# Substitutions in a minibinder against a Roadblock/LAMTOR2 domain protein

The target is a Roadblock/LAMTOR2 domain-containing protein from Flavobacteriales.

Target sequence: MVDLNILVAETGADSGLIFSIDGILIESYNLEYDGNVAAMIGMILKMSLELSEDLNKGDLKQLMIKNCDGIVVANKDHNDNCIALLSKDLSKMGLLLRKMDTIFNN

Starting binder sequence: SRRRRRRRLIERVRTLELDGRTVRLTLRAEPDDDPNPDAPYPLEIALEDDGRTIPAEVLLRFAQ

Structure prediction before any mutation:
């Protein structure tokens, strides 16, 4: 089982959440407006999954969102359970991606 | 290929209600002709809220 406060500490992320792809928040750590964030990331994941079906790319595993203000890394499993980590420090991108890969790999 | 990569954009638009406001999400992607399943797939998003648009880059990775 994933412990969000440990995961956030280990990656140097600012915050995290556990949610369903439907945008239903299950748990958050250090995150304001957590229900809204779950809804937004869930919608982006759904739209990306619809896109992947159009492109015949297979099941969506991971999404990374980046702009000048920060980064979000979100992974889903085959049951549409999702974890996302958020960081204002773009230099954390590689660590976030690798740690989430480790948690969700197989 | 000289002109075969001419813009062919896939666009998806969805709305959601947050705190009584309608927010619009737009995803835009360019299909590629070389579907390497291990390569991250890039796309753009734009979040439109109350007349403001916040763009971001997105990379997708797919299960094998």
């Amino acid at each position: 089982m994933v412990d969000l406060n440990i995961l956030v500490a280990e990656t140097g992320a600012d915050s995290g959440l556990i949610f369903s792809i439907d945008g239903i928040l299950i748990e958050s750590y250090n995150l304001e407006y957590d229900g809204n964030v779950a809804a937004m990331i869930g919608m982006i994941l759904k739209m990306s999954l619809e896109l992947s079906e159009d492109l015949n790319k297979g099941d969506l595993k991971q999404l990374m969102i980046k702009n000048c203000d920060g980064i979000v890394v979100a992974n889903k499993d085959h049951n549409d359970n999702c974890i996302a980590l958020l960081s204002k420090d773009l230099s954390k991108m590689g660590l976030l991606l690798r740690k989430m890969d480790t948690i969700f790999n197989n | 290929s000289r002109r075969r990569r001419r813009r062919r954009l896939i666009e998806r638009v969805r709305t959601l209600e947050l705190d009584g406001r309608t927010v619009r999400l737009t995803l835009r992607a360019e299909p590629d002709d070389d579907p390497n399943p291990d390569a991250p797939y890039p796309l753009e998003i734009a979040l439109e809220d109350d007349g403001r648009t916040i763009p971001a880059e997105v990379l997708l990775r797919f299960a094998q």

Every structure and every effect described here comes from computational prediction, not from measurement.

## L25F, P31K and F62V

The first mutant changes three binder residues. L25, in strand 2, rests against the target's helical M43, I44 and M47, and the loop residue P31 touches target L55. F62, in strand 4, covers target S52 and the loop from K57 to L60.

This mutant is predicted to bind more weakly than the starting design, which remains the current lead. F25 adds target M40 and K31 still meets L55, but V62 falls short of S52. Binder L47 also loses target M40. No single substitution can be blamed from this comparison.

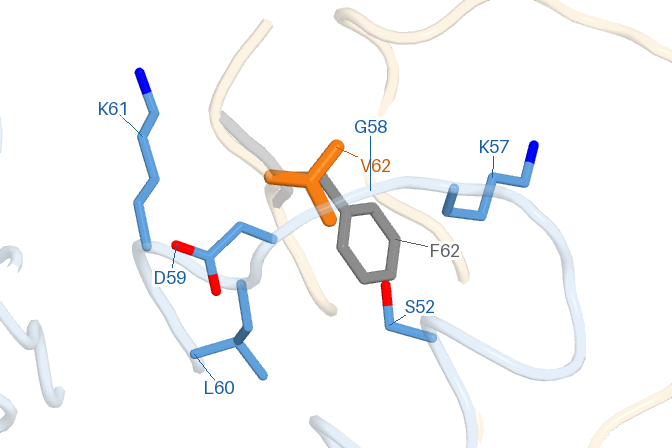
F62V beside target S52 and K57 to K61, with the old side chain in gray, the new one in orange and target residues in blue. Each close-up shows one of several predicted models, with close polar atoms joined by dashes; only those that persist from model to model count as bonds in the text.

## P35D

P35 lies in a binder loop and makes no lasting contact with the target. With aspartate there, predicted binding is about the same, and the lead stands. D35 also stays clear of the target, and a new hydrogen bond between neighboring D34 and target K57 brings no evident benefit.

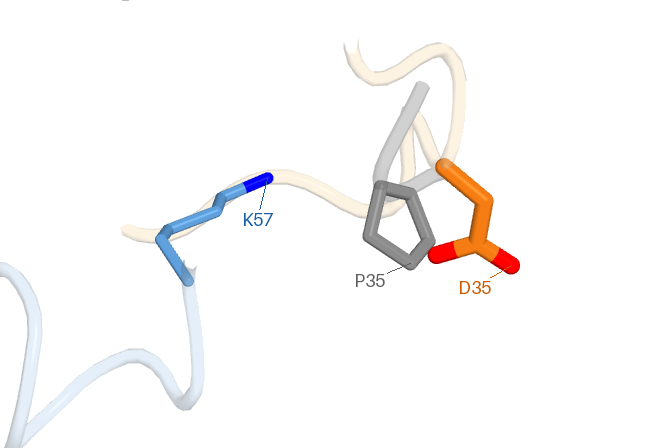
P35D, with target K57 nearby.

## I10R, I54H and F62S

Binder I10, in strand 1, lies against target L51 and L55. In strand 4, I54 grazes target N67, and F62 covers S52 and the adjoining loop.

Together these substitutions are predicted to make binding much weaker, and they are dropped. R10 only brushes target L51, H54 has no stable partner, and S62 hydrogen-bonds to target S52 and the backbone of K57 while touching G58. Three hydrophobic side chains have become polar, so lost nonpolar packing is a plausible cause, though their shares are unknown.

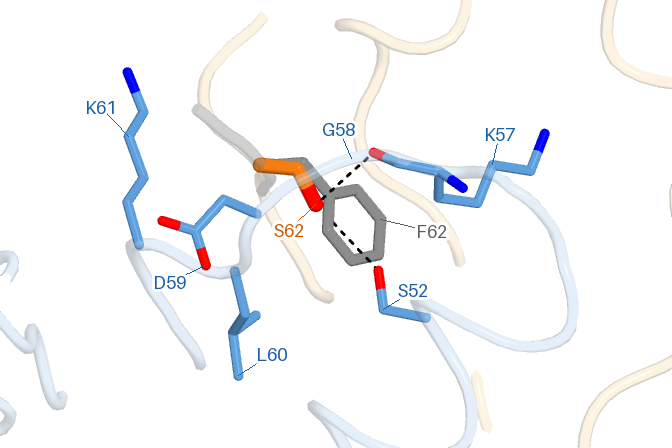
F62S, with target S52 and the stretch from K57 to K61.

## V58A

Binder V58 belongs to strand 4, which pairs with a target strand, and its side chain contacts target L63 and I65.

The alanine mutant is predicted to bind more tightly and becomes the current lead. A58 touches only I65, while binder I45 gains contact with target I44. Space here is probably limited, and trimming the branched valine may let the neighboring surfaces settle together.

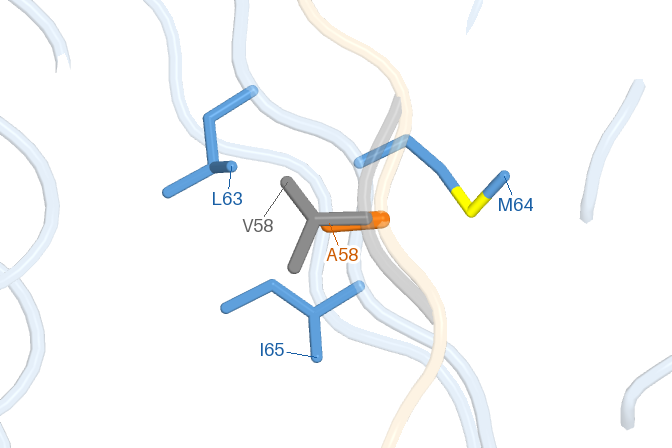
V58A, next to target L63, M64 and I65.

## A56S

Binder A56, also in strand 4, skims target I65, K66 and N67. Serine leaves predicted binding essentially unchanged and is not kept. Its new hydrogen bond to target N67 may do little more than replace bonds that both groups would make with water.

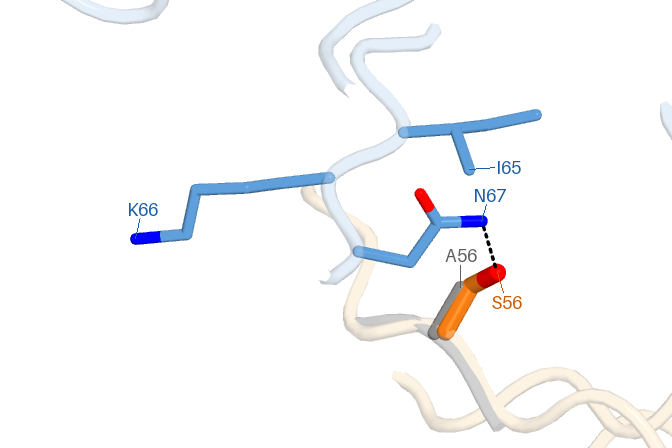
A56S, alongside target I65, K66 and N67.

## A63P

Just past strand 4, binder A63 touches target D59 and shares a backbone hydrogen bond with it. The proline mutant is predicted to bind about as well as the lead, which stays. Proline has no amide hydrogen to donate, and the bond disappears, but its ring meets target D59, L60 and K61, perhaps in compensation.

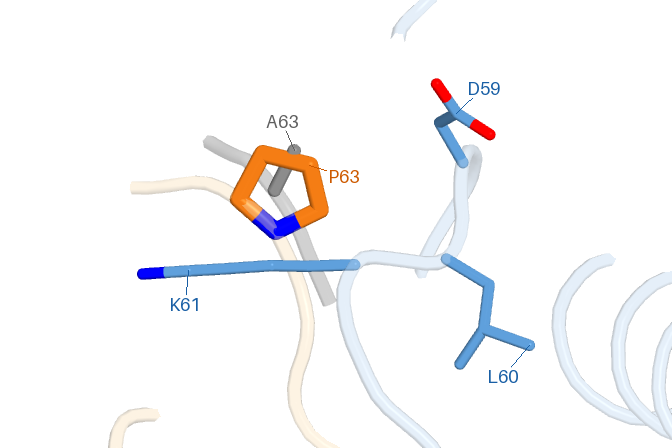
A63P, with target D59, L60 and K61.

## E30I

Binder E30, in strand 2, has no regular partner on the target. Isoleucine makes no real difference to predicted binding and is set aside. I30 finds no partner either, so its hydrophobic surface presumably goes unused.

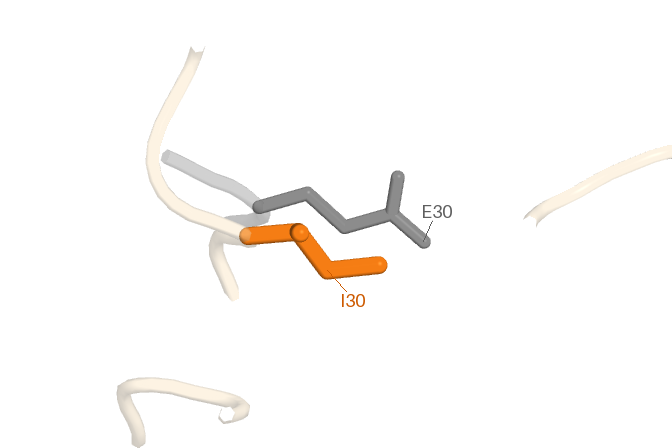
E30I, with no target residue close enough to be drawn.

## D34E, A58Y and R61Y

The binder's loop residue D34 grazes target K57, and A58 sits against target I65. R61, in strand 4, makes backbone hydrogen bonds with target K61 and Q62, a further hydrogen bond to Q62 and a salt bridge to D101.

This mutant is predicted to bind far more weakly, so the lead is unchanged. Y61 keeps the backbone pairing but loses the other two bonds, and E34 drifts out of contact. Y58 still touches I65, while binder I45 loses both target I44 and I65. Crowding at position 58 and the missing salt bridge could each contribute.

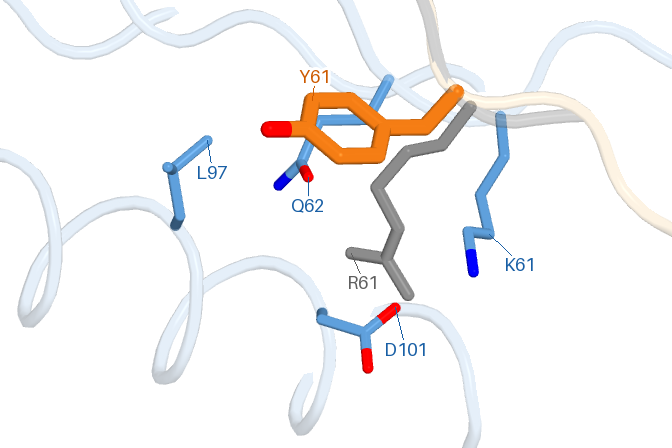
R61Y, with target K61, Q62, L97 and D101.

## I45W

In the current lead, binder I45 in strand 3 spans the target's helical I44 and strand residue I65. Tryptophan is predicted to weaken binding greatly and is rejected. W45 reaches only I44, which suggests that the broad, rigid ring cannot fit where isoleucine links the two surfaces.

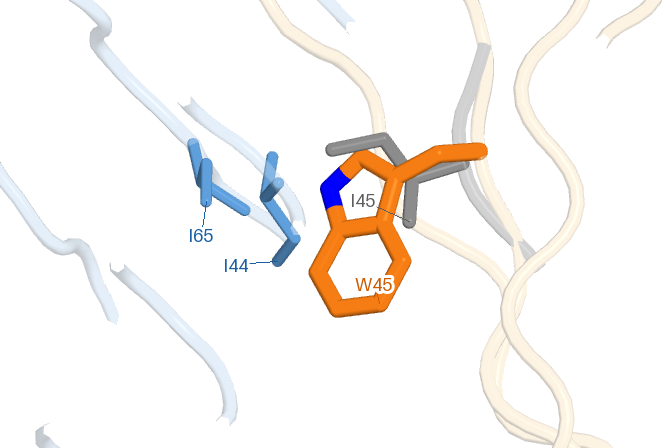
I45W, beside target I44 and I65.

## L60I

The binder's L60, in strand 4, nestles against target S48, L60 and L63. Predicted binding holds level with isoleucine, and the lead keeps leucine. Of those partners, I60 retains only target L60, and binder F62 also loses some contact. The contacts do not explain why this costs so little.

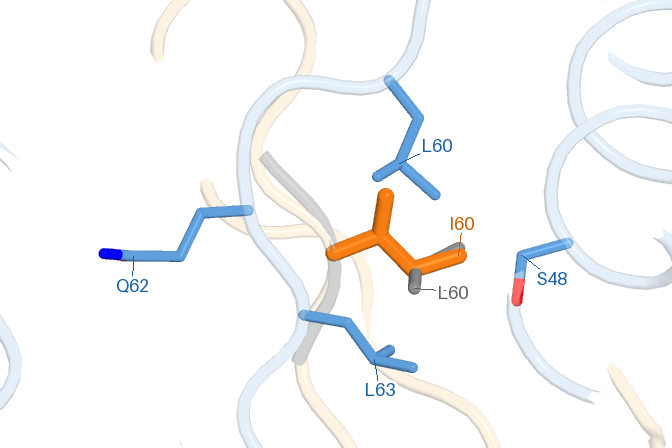
L60I, with target S48, L60, Q62 and L63.

## L25F, D34K and L59I

Binder L25 lies on target M43, I44 and M47, and D34 brushes target K57. L59, in strand 4, contacts target M64 through both its side chain and a backbone hydrogen bond.

The combination is predicted to bind much like the lead and is not carried forward. F25 gains target M40 as binder L47 loses it, K34 remains peripheral, and I59 preserves both interactions with M64. The interface appears largely conserved.

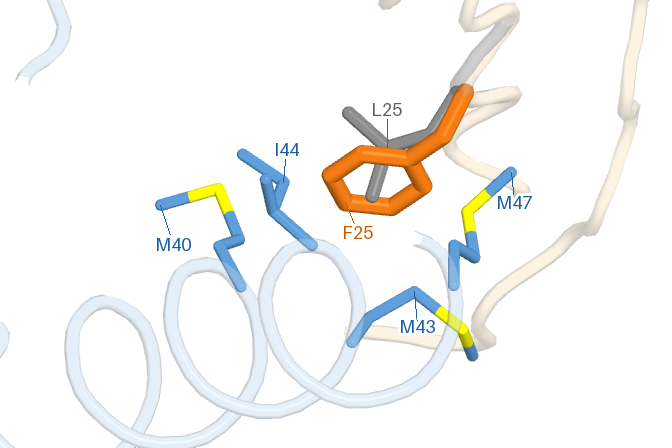
L25F, against target M40, M43, I44 and M47.

## R12K, P31K and E57R

Binder R12, in strand 1, touches target L51 and forms a salt bridge with D54. P31 now only grazes target L55. E57, in strand 4, shares a backbone hydrogen bond with target K66.

The mutant is predicted to bind more tightly, and all three substitutions enter the current lead. K12 keeps arginine's contacts and adds target E50. K31 lies against target L55 and hydrogen-bonds to the backbone of D54, while R57 preserves the strand pairing. Extra positive charge near the acidic E50 and D54 may help, but no substitution is tested alone, and P31K also appeared in the first mutant, which had weaker predicted binding.

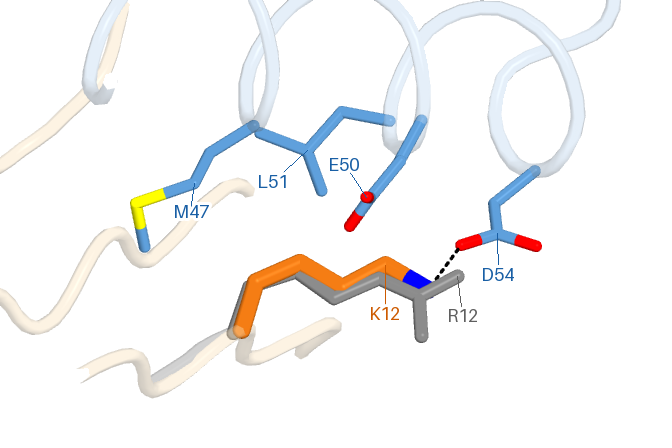
R12K, with target M47, E50, L51 and D54.

## A58K

Binder A58 still rests against target I65. With lysine in its place, the design is predicted to bind much more weakly, and alanine stays.

K58 leaves I65 and merely skims target N67. Binder I45 loses target I44, and binder R61 loses its backbone bond to target K61. A long, charged side chain probably cannot fit this tight hydrophobic site and shifts the binder, consistent with the earlier gain from shrinking valine.

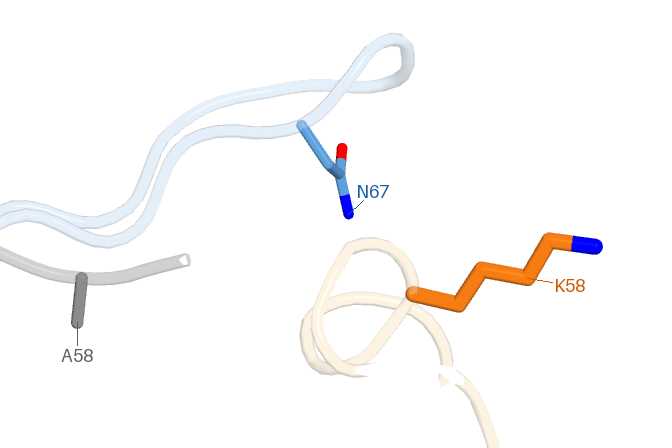
A58K near target N67, with the old binder laid onto the new pose.

## L25F

Here the binder's L25, which contacts target M43, I44 and M47, is replaced on its own. Predicted binding is about equal to the lead's, so leucine remains. Once more F25 picks up target M40 while binder L47 gives it up, suggesting that the ring redistributes packing without improving it.

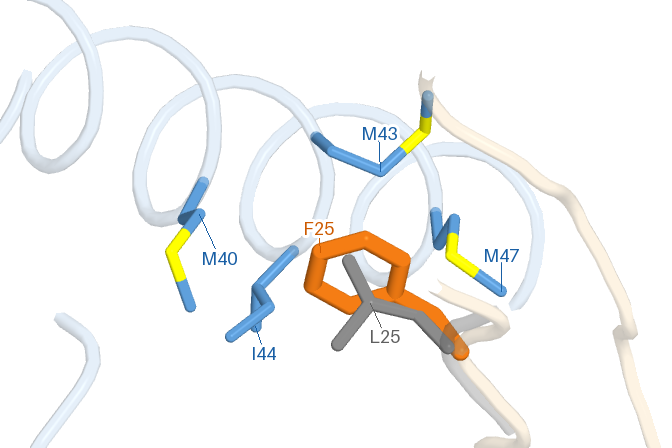
L25F as a single substitution, with target M40, M43, I44 and M47.

## E30D, R57M and F62I

In the current lead, binder E30 brushes target L55, R57 pairs with the backbone of target K66, and F62 contacts target S52, K57, G58 and L60.

These substitutions have little net effect on predicted binding and are not adopted. D30 is out of contact, M57 keeps the backbone bond and adds packing against K66, and I62 retains only K57 and G58. Unless opposing effects cancel, neither the positive charge at 57 nor the aromatic ring at 62 seems essential.

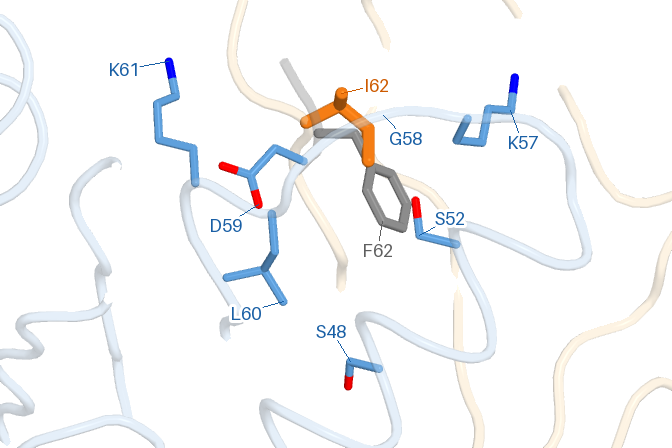
F62I, with target S48, S52 and K57 to K61.

## R3A, Y41S and L59V

Binder R3, in the N-terminal loop, has no persistent target contact. Y41, in strand 3, leans on target L55 and K57, and L59 pairs with target M64.

Predicted binding is comparable to the lead's, and the lead is retained. A3 makes no contact, V59 keeps both interactions with M64, and S41 hydrogen-bonds to target K57. Binder A29 now reaches target L55 and binder P37 reaches target K57 and G58, possibly making up for the missing ring.

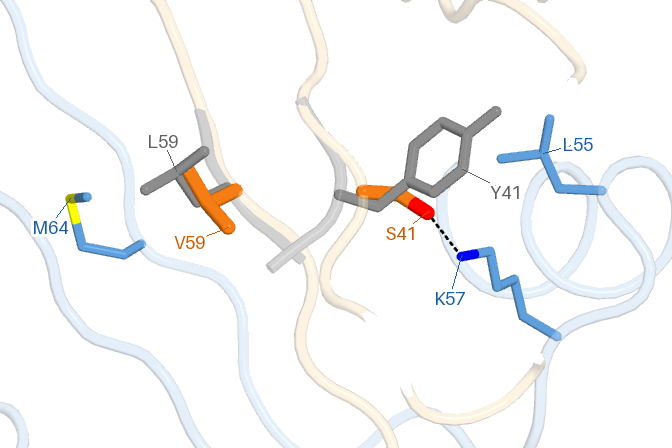
L59V and Y41S, with target L55, K57 and M64.

## F62V

This mutant changes only binder F62, which lies over target S52, K57, G58 and L60. It is predicted to bind about as tightly as the lead and does not replace it.

V62 touches target K57, G58 and D59, while binder I10, L27 and L43 gain contacts on the target's helical surface. A smaller hydrophobic residue seems sufficient in this background, so F62V by itself may not explain the first mutant's result.

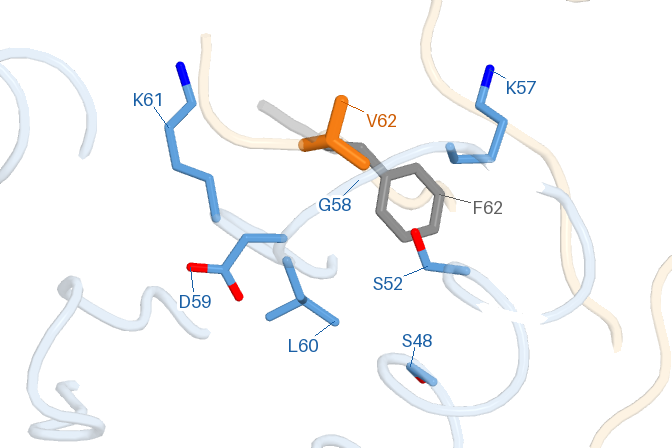
F62V as a single substitution, with target S48, S52 and K57 to K61.

## The final design

The best design carries R12K, P31K, E57R and V58A. It is predicted to bind far more tightly than the starting design, and its interface is modelled with confidence.

Final binder sequence: SRRRRRRRLIEKVRTLELDGRTVRLTLRAEKDDDPNPDAPYPLEIALEDDGRTIPARALLRFAQ

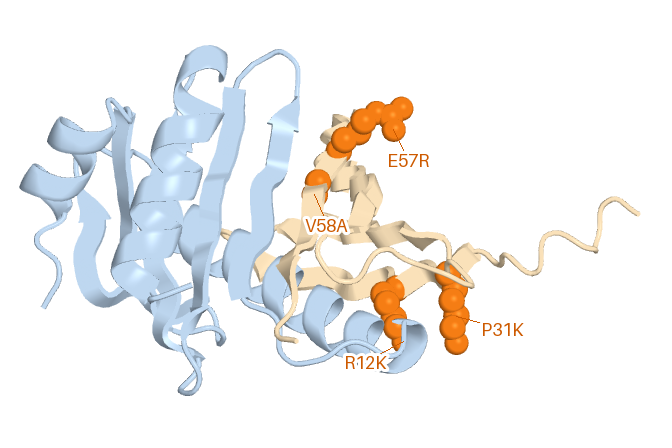
The final complex, with the target in pale blue, the binder in pale orange and side chains that differ from the start as orange spheres.

## What this target wants from a binder

The predictions favor a binder whose strand 4 pairs with the target's backbone, through binder positions 57, 59 and 61, at target K66, M64, Q62 and K61. Along that strand, they favor a small residue at 58, facing target I65: alanine does better than valine, while lysine and a tyrosine-containing mutant do much worse. Hydrophobic alternatives are tolerated at 59, 60 and 62. Arginine at 61 reaches target D101 and looks worth keeping, although it was only replaced in combination.

Over the target's helical M40, M43, I44, M47 and L51, the favored design lays hydrophobic side chains at binder positions 10, 16, 25, 27, 45 and 47. Position 25 accepts leucine or phenylalanine, whereas 45 prefers isoleucine to tryptophan. Basic residues at 12 and 14 complement target D54 and E50, and lysine at 31 reaches the backbone of D54.

The predictions argue against bulky side chains at 45 and 58, and against making 10, 54 and 62 polar together. They show little return from the peripheral substitutions at 30 and 35, or from an added hydrogen bond at 56.